# Swapping side chains on a minibinder for a glycine cleavage system repressor

A tryptophan, with its broad, flat indole ring, marked one end of the binding site on the glycine cleavage system transcriptional repressor from Nevskiaceae. A helical minibinder of 94 residues was modeled against this site. All structures and outcomes here were computed rather than measured, so every statement about binding is a prediction drawn from a modeled interface.

Target sequence: MSAQDSLLSISVLARARANIPLELFRAIRERGCEVEDCRIAPIGDRLAANLVVSGNWSALGRLETALPGIAQKLDLQVRFERCGPREQNPEFRPYAADVIAPQQPDLLVHLLEFFASQDVEVAEISTQKYASNYTGAEMCSVQMVLHVPVNQHPQALRESFMDLCDDLNADGMLDPIKT

Starting binder sequence: SDYRERAAEALEEWFEAFREFVDLIAATVENPWEFDDDTLAALQRIFSTKKELEEIFEEYPDDPQLDAFLELFKSGMDELRADVQRIVEEANNN

Here is the predicted structure of the unmutated complex.
């Protein structure tokens, strides 16, 4: 057994029901496991959950054993796999980007292409679509967590990002995240 | 009710008994081989659940969920052996 397999990664997809998060956390805790990281959100009319769980080897084994039955009982799609902890990389600093734009084809592709061109890793993305109360225009809001190299020139990056936002007819912000 | 539920229940019990057994022998630093009643009970649970699992795996050899349980059980047996070996070596060094 290696250190990379000391955790359990769990992904859940189901029709959204209020009791699912509680039932999942109860099942995890009842078997002597702890939730280390968790992202649960509605995705359309579904609930999506992604968790990382810790425990001693046998506790994780108990949970792995129970998950197929829990999935059947609660009508969930569940996948799970032993995994390792996320490695810290001190050569990067976290930044937040926020973009508001009219809905347009390939908005996310343009943003991702830009950050890739700058050697900036996009660690997280969240988007919301809404309609303007004044014009009825369809808008998109994008939030990103970025890993910017410590040797990057932040002002130059910000200027290039703002130029991109102008080209996309978007309002953007790019700021470091305090830890 | 059905054999998949029986297998899951037995395997969960096996893992619970495994952890309990290992913890009990580790706590007996001076004489980990002189088992008290709780340790013997955990060991008996390990053997009885193992027997039940083997019977179910033999009876239903082409079920993908049972195949996954079997692989997990085999890995658990290796881990149990490794934990017991580590505890014995620590006791012998003291």
């Amino acid at each position: 057994m290696s250190a990379q397999d000391s955790l359990l990664s769990i992904s859940v997809l189901a029709r959204a029901r209020a009791n699912i998060p509680l039932e999942l956390f109860r099942a995890i805790r009842e078997r002597g496991c702890e939730v280390e990281d968790c992202r649960i959100a509605p995705i359309g009319d579904r609930l999506a959950a992604n968790l990382v769980v810790s425990g001693n080897w046998s506790a994780l084994g108990r949970l792995e054993t129970a998950l197929p039955g829990i999935a059947q009982k609660l009508d969930l799609q569940v996948r799970f796999e032993r995994c390792g902890p996320r490695e810290q990389n001190p050569e990067f600093r976290p930044y937040a980007a926020d973009v508001i734009a009219p809905q347009q084809p390939d908005l996310l592709v343009h943003l991702l292409e830009f950050f890739a061109s700058q050697d900036v890793e996009v660690a997280e993305i969240s988007t919301q679509k809404y309609a303007s109360n004044y014009t009825g225009a369809e808008m998109c809001s994008v939030q990103m967590v970025l890993h910017v190299p410590v040797n990057q020139h932040p002002q130059a990056l910000r200027e290039s990002f703002m130029d991109l936002c102008d080209d996309l007819n978007a309002d953007g912000m790019l700021d470091p995240i305090k830890t | 009710s059905d054999y998949r539920e029986r297998a899951a229940e037995a395997l969960e019990e096996w893992f619970e008994a495994f952890r309990e057994f290992v913890d009990l022998i580790a706590a007996t630093v001076e004489n980990p081989w002189e088992f008290d009643d709780d340790t013997l009970a955990a060991l008996q649970r390990i053997f009885s659940t193992k027997k039940e699992l083997e019977e179910i795996f033999e009876e239903y050899p082409d079920d993908p969920q049972l195949d996954a349980f079997l692989e997990l059980f085999k890995s658990g047996m290796d881990e149990l052996r490794a934990d017991v070996q580590r505890i014995v070596e620590e006791a012998n060094n003291n």

The tryptophan, W57, lay on a target helix that also presented S58, G61, R62, E64 and T65 to the binder's first and third helices. Binder F15 lay across W57, S58, G61 and R62, while binder E12 formed salt bridges with target R31 and R62. Each round tested one or two swaps on the current lead, the best design up to that point.

## Round 1: L72->Y

Tyrosine replaced binder L72, which rested on target G61, E64 and T65 from helix 3. Computed binding fell sharply, and the starting design remained the lead. No reliable pose emerged. Glycine lets a partner come close to its backbone, so this spot may have lacked room for a phenol ring.

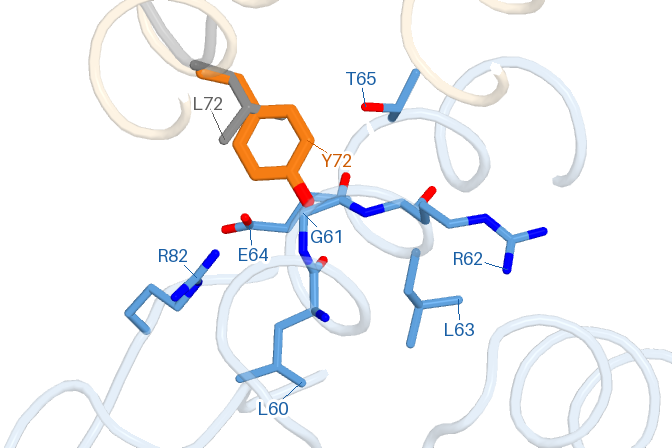
L72->Y overlaid on the earlier pose near target G61, E64 and T65, with the old side chain gray, the new one orange and target residues blue. These views use one predicted model apiece and draw its polar contacts as dashes; the discussion ignores those that don't recur across predictions.

## Round 2: F69->Y and E79->K

Two swaps altered helix 3, where F69 touched target T65 and E79 lay against target W57. The pair ranked far lower and was dropped. The binder could not be placed with confidence, and the added hydroxyl, the reversed charge or both could have been responsible.

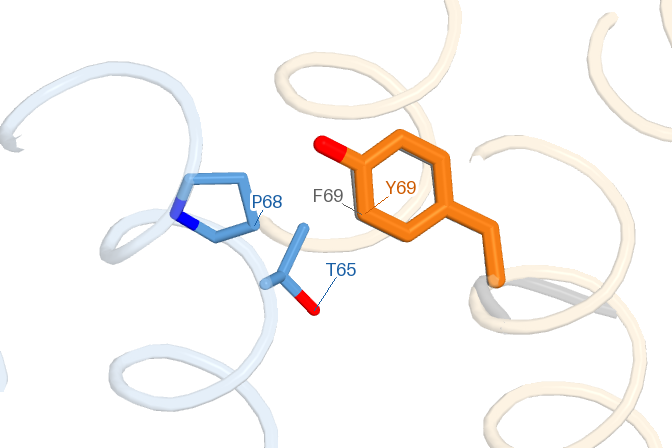
F69->Y overlaid on the earlier pose beside target T65 and P68.

## Round 3: L11->S

In helix 1, L11 packed against target T65 and was shortened to serine. The calculation strongly disfavored this swap, so leucine stayed. There was no dependable pose to inspect, but serine probably offered too little surface to cover the threonine.

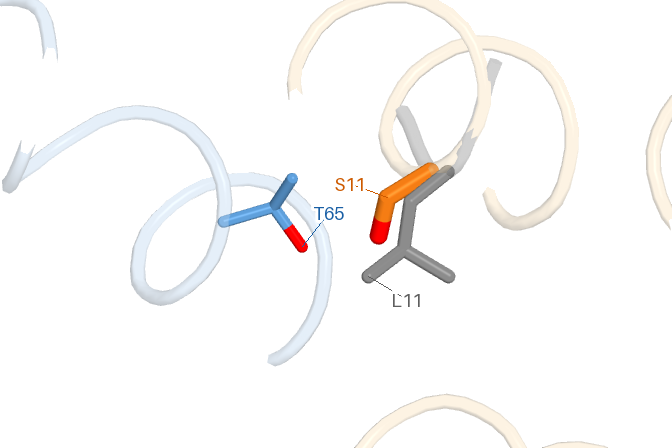
L11->S superimposed on the earlier pose beside target T65.

## Round 4: E79->Y

Binder E79, which leaned on target W57, became tyrosine. This variant was expected to be a much weaker binder and was set aside. Its placement was too uncertain to show why, a reminder that putting one aromatic ring near another does not guarantee useful stacking.

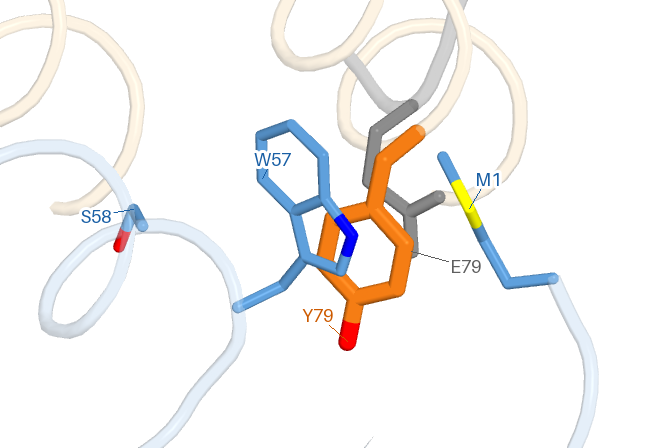
E79->Y overlaid on the earlier pose near target W57 and S58.

## Round 5: R19->A

The long R19 of helix 1, in contact with target S58, was trimmed to alanine. Computed binding went up, making this variant the current lead. A19 only grazed S58, so its own contact hardly explained the gain. Removing a positive charge near target R62 may have helped, and binder E16 formed a salt bridge with that arginine in the new lead.

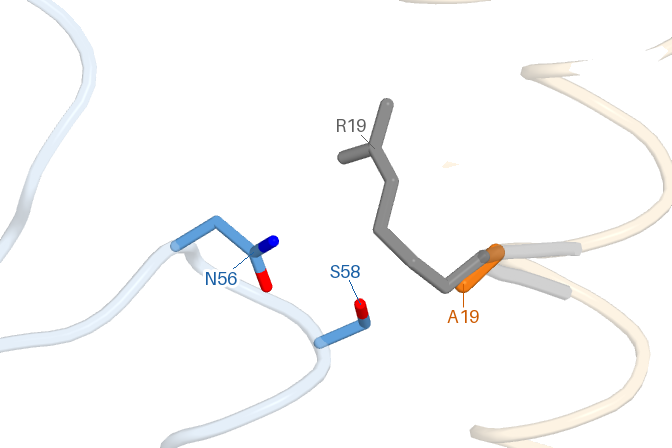
R19->A beside target N56 and S58.

## Round 6: E16->K and G76->L

Lysine replaced binder E16, which packed and paired with target R62, and leucine replaced G76, which just brushed target W57. Together they ranked far below the current lead, and neither was kept. No trustworthy complex was predicted. Repulsion from R62 and crowding at W57 were both plausible, but the round could not separate them.

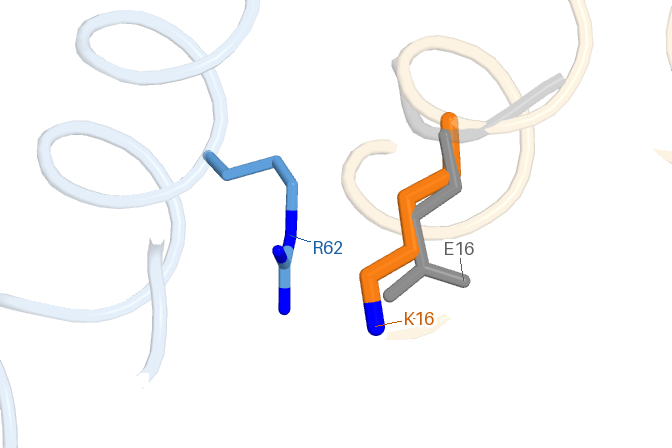
E16->K superimposed on the earlier pose next to target R62.

## Round 7: L11->Q

Binder L11, still resting on target T65, was exchanged for glutamine. The calculation favored the swap, and it joined A19 in the lead. Q11 preserved the packing and added a hydrogen bond to T65. Threonine carries both a methyl and a hydroxyl, and glutamine likely suited that mixed surface by offering a polar tip on a longer stem than serine's.

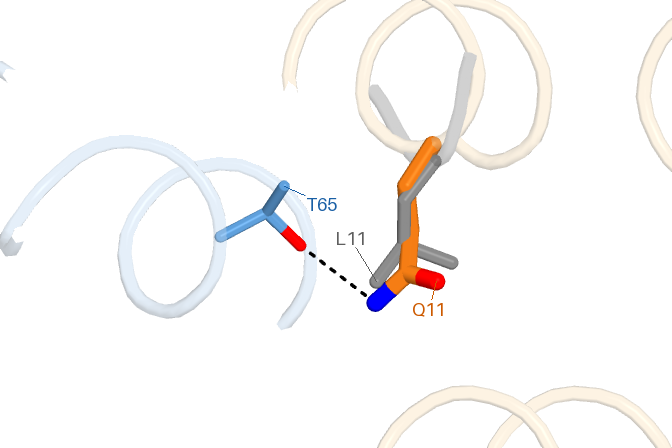
L11->Q beside target T65.

## Round 8: E16->D and A19->L

Binder E16, salt-bridged to target R62, lost one methylene, while A19, at the fringe of target S58, grew into leucine. Predicted binding dropped steeply, leaving the lead unchanged. The model found no convincing pose. Aspartate might have fallen short of R62, or leucine might have crowded S58.

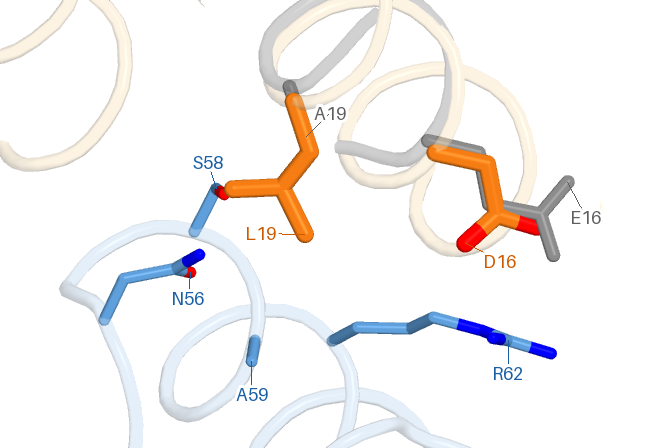
E16->D and A19->L overlaid on the earlier pose near target S58 and R62.

## Round 9: F18->A and T28->A

Alanines replaced binder F18, which touched target S58, and T28, a loop residue with no lasting target contact. The variant ranked higher, and both swaps were carried forward.

A18 now packed against target W57, as did binder W14 and L80. Binder D83 gained a hydrogen bond to the tryptophan, while S75 lost touch with it. Removing the bulky phenyl ring may have let both helices settle around W57, although neither swap was tested alone and the gain belonged to the pair.

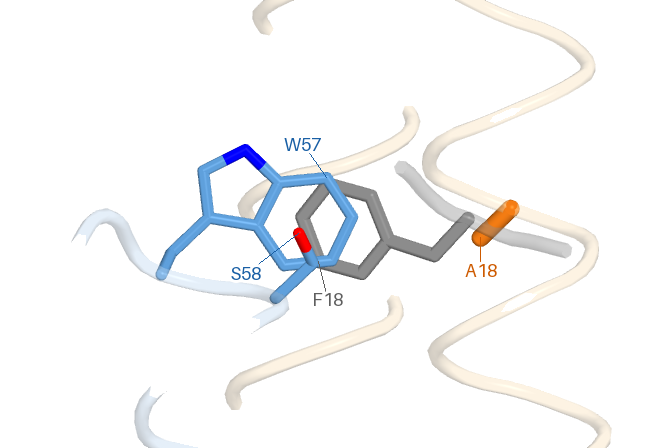
F18->A beside target W57 and S58.

## Round 10: L80->I

Binder L80, now a neighbor of target W57, became its isomer isoleucine. Computed binding was essentially unchanged, and the lead kept leucine. I80 still met W57. Binder W14 lost its contact there, and F15 traded packing on target S58 for a backbone hydrogen bond. Either branched hydrocarbon seemed adequate beside the indole.

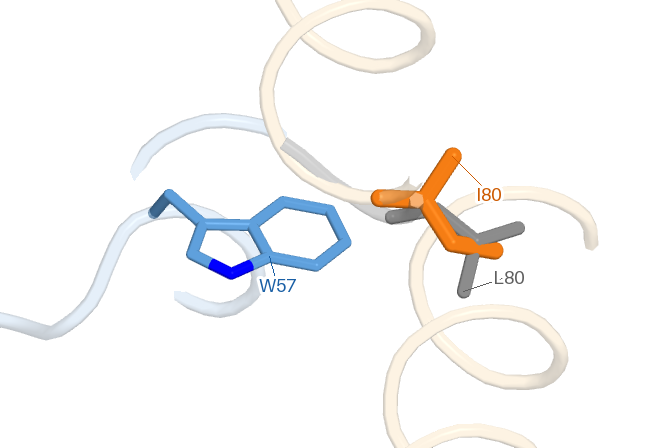
L80->I next to target W57.

## Round 11: Q11->S

Serine replaced binder Q11, which both packed against and hydrogen-bonded to target T65. The result was expected to be a weaker binder, so glutamine stayed. S11 made both kinds of contact, but binder E12 lost its salt bridge to target R62, and L72 came away from target G61. The shorter side chain may have kept its hydrogen bond at the cost of the fit elsewhere.

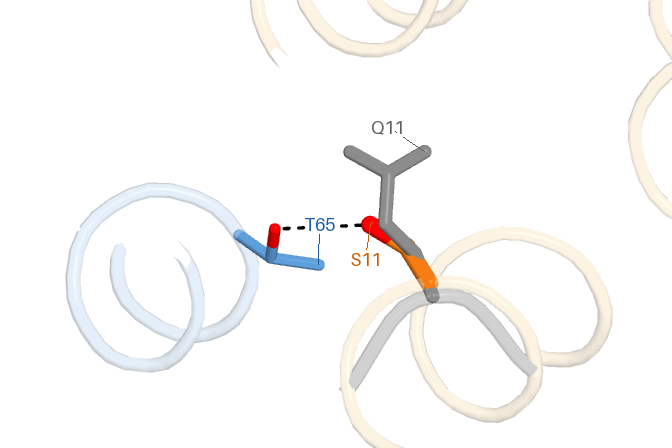
Q11->S beside target T65.

## Round 12: E16->Y

Binder E16, which in this lead touched target R62 without a salt bridge, became tyrosine. The variant ranked about level with the lead and was not adopted. Y16 also lay against R62, and F15 gained a backbone hydrogen bond to target S58. Binder E12 lost its bridge to R62 and W14 its contact with W57, so gains and losses may have canceled.

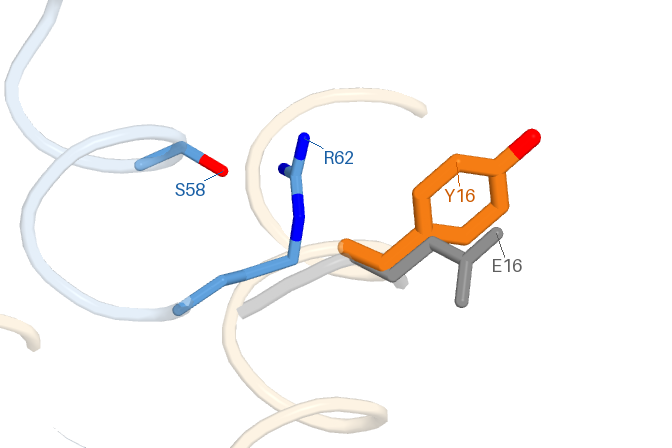
E16->Y near target S58 and R62.

## Round 13: E12->I

Isoleucine replaced binder E12, which bridged to target R31 and R62 and packed against T65 and A66. The calculation had no clear preference, and glutamate remained. I12 gave up both salt bridges but lay against R62, T65 and A66, while F15 again gained a backbone hydrogen bond to target S58. Exposed ion pairs compete with water, which may be why nonpolar packing could stand in for them.

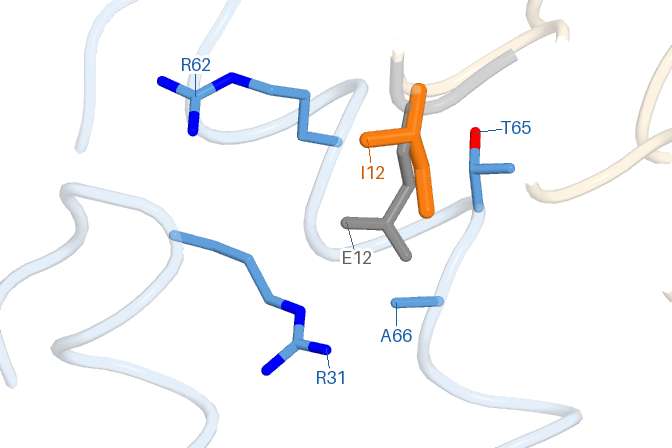
E12->I among target R31, R62, T65 and A66.

## Round 14: A18->V and L72->A

Binder A18, against target W57, was enlarged to valine, and L72, over target G61, E64 and T65, was cut to alanine. Computed binding went far down, and both swaps were discarded. With the pose unresolved, the cause could have been crowding at the tryptophan, a gap left by the leucine or both.

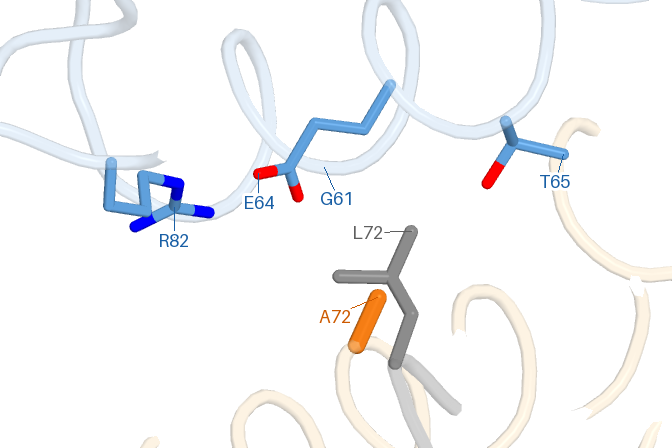
L72->A near target G61, E64 and T65.

## Round 15: L72->I

The same L72, spanning target G61, E64 and T65, became isoleucine. The ranking hardly moved, and leucine was retained. I72 packed only against E64, so the contacts alone did not explain the tie. Alongside round 1, the result suggested that size and aliphatic character mattered more than each individual contact.

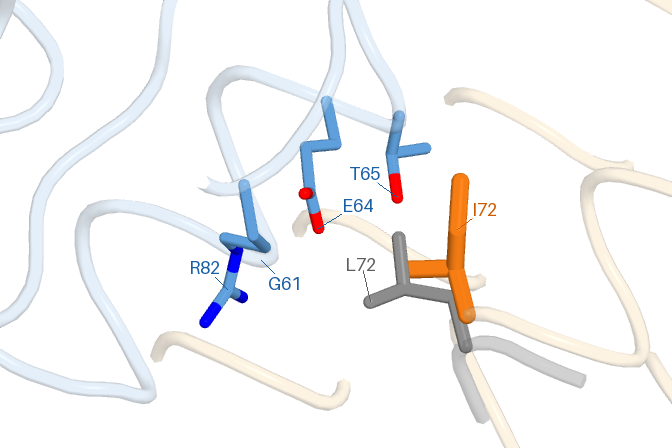
L72->I beside target G61, E64 and T65.

## Round 16: Q11->R

Arginine replaced binder Q11, the hydrogen-bond partner of target T65. This swap was heavily disfavored by the calculation and was not kept. No well-defined complex resulted. Arginine may have been too long for the space, or its charge poorly suited to a site already holding R31 and R62.

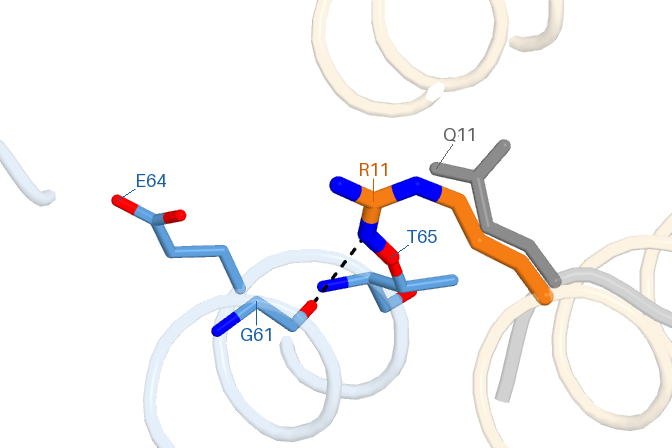
Q11->R near target G61, E64 and T65.

## The design with L11->Q, F18->A, R19->A and T28->A

The lead from round 9 was the best overall. It ranked far higher than the starting design, and its interface was predicted with confidence.

Final binder sequence: SDYRERAAEAQEEWFEAAAEFVDLIAAAVENPWEFDDDTLAALQRIFSTKKELEEIFEEYPDDPQLDAFLELFKSGMDELRADVQRIVEEANNN

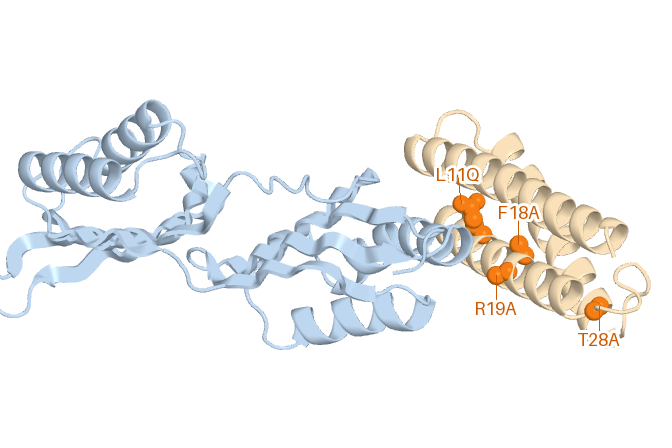
The whole final complex, with the target pale blue, the binder pale orange and side chains that differ from the start as orange spheres.

## What this target wanted from a binder

The predictions favored surrounding target W57 with binder W14, F15, A18, E79 and L80, plus a hydrogen bond from D83. Nearby, they favored alanine at binder position 19 and, in a paired swap, at 18. F15 spanned the middle of the site, though it was never varied.

Around target T65, the preferred residue at binder position 11 was glutamine, neutral and long enough to combine packing with a hydrogen bond. Binder F69 and L72 also packed there. Positions 72 and 80 accepted either leucine or isoleucine, while the acids at 12 and 16 could each give way to an uncharged packing residue with little predicted change.

The swaps to avoid, by these calculations, were serine or arginine at 11 and tyrosine at 72 or 79. Added bulk at 18, 19 or 76, lysine or aspartate at 16, tyrosine at 69, alanine at 72 and lysine at 79 appeared only in strongly disfavored pairs, so each remained suspect without a verdict of its own.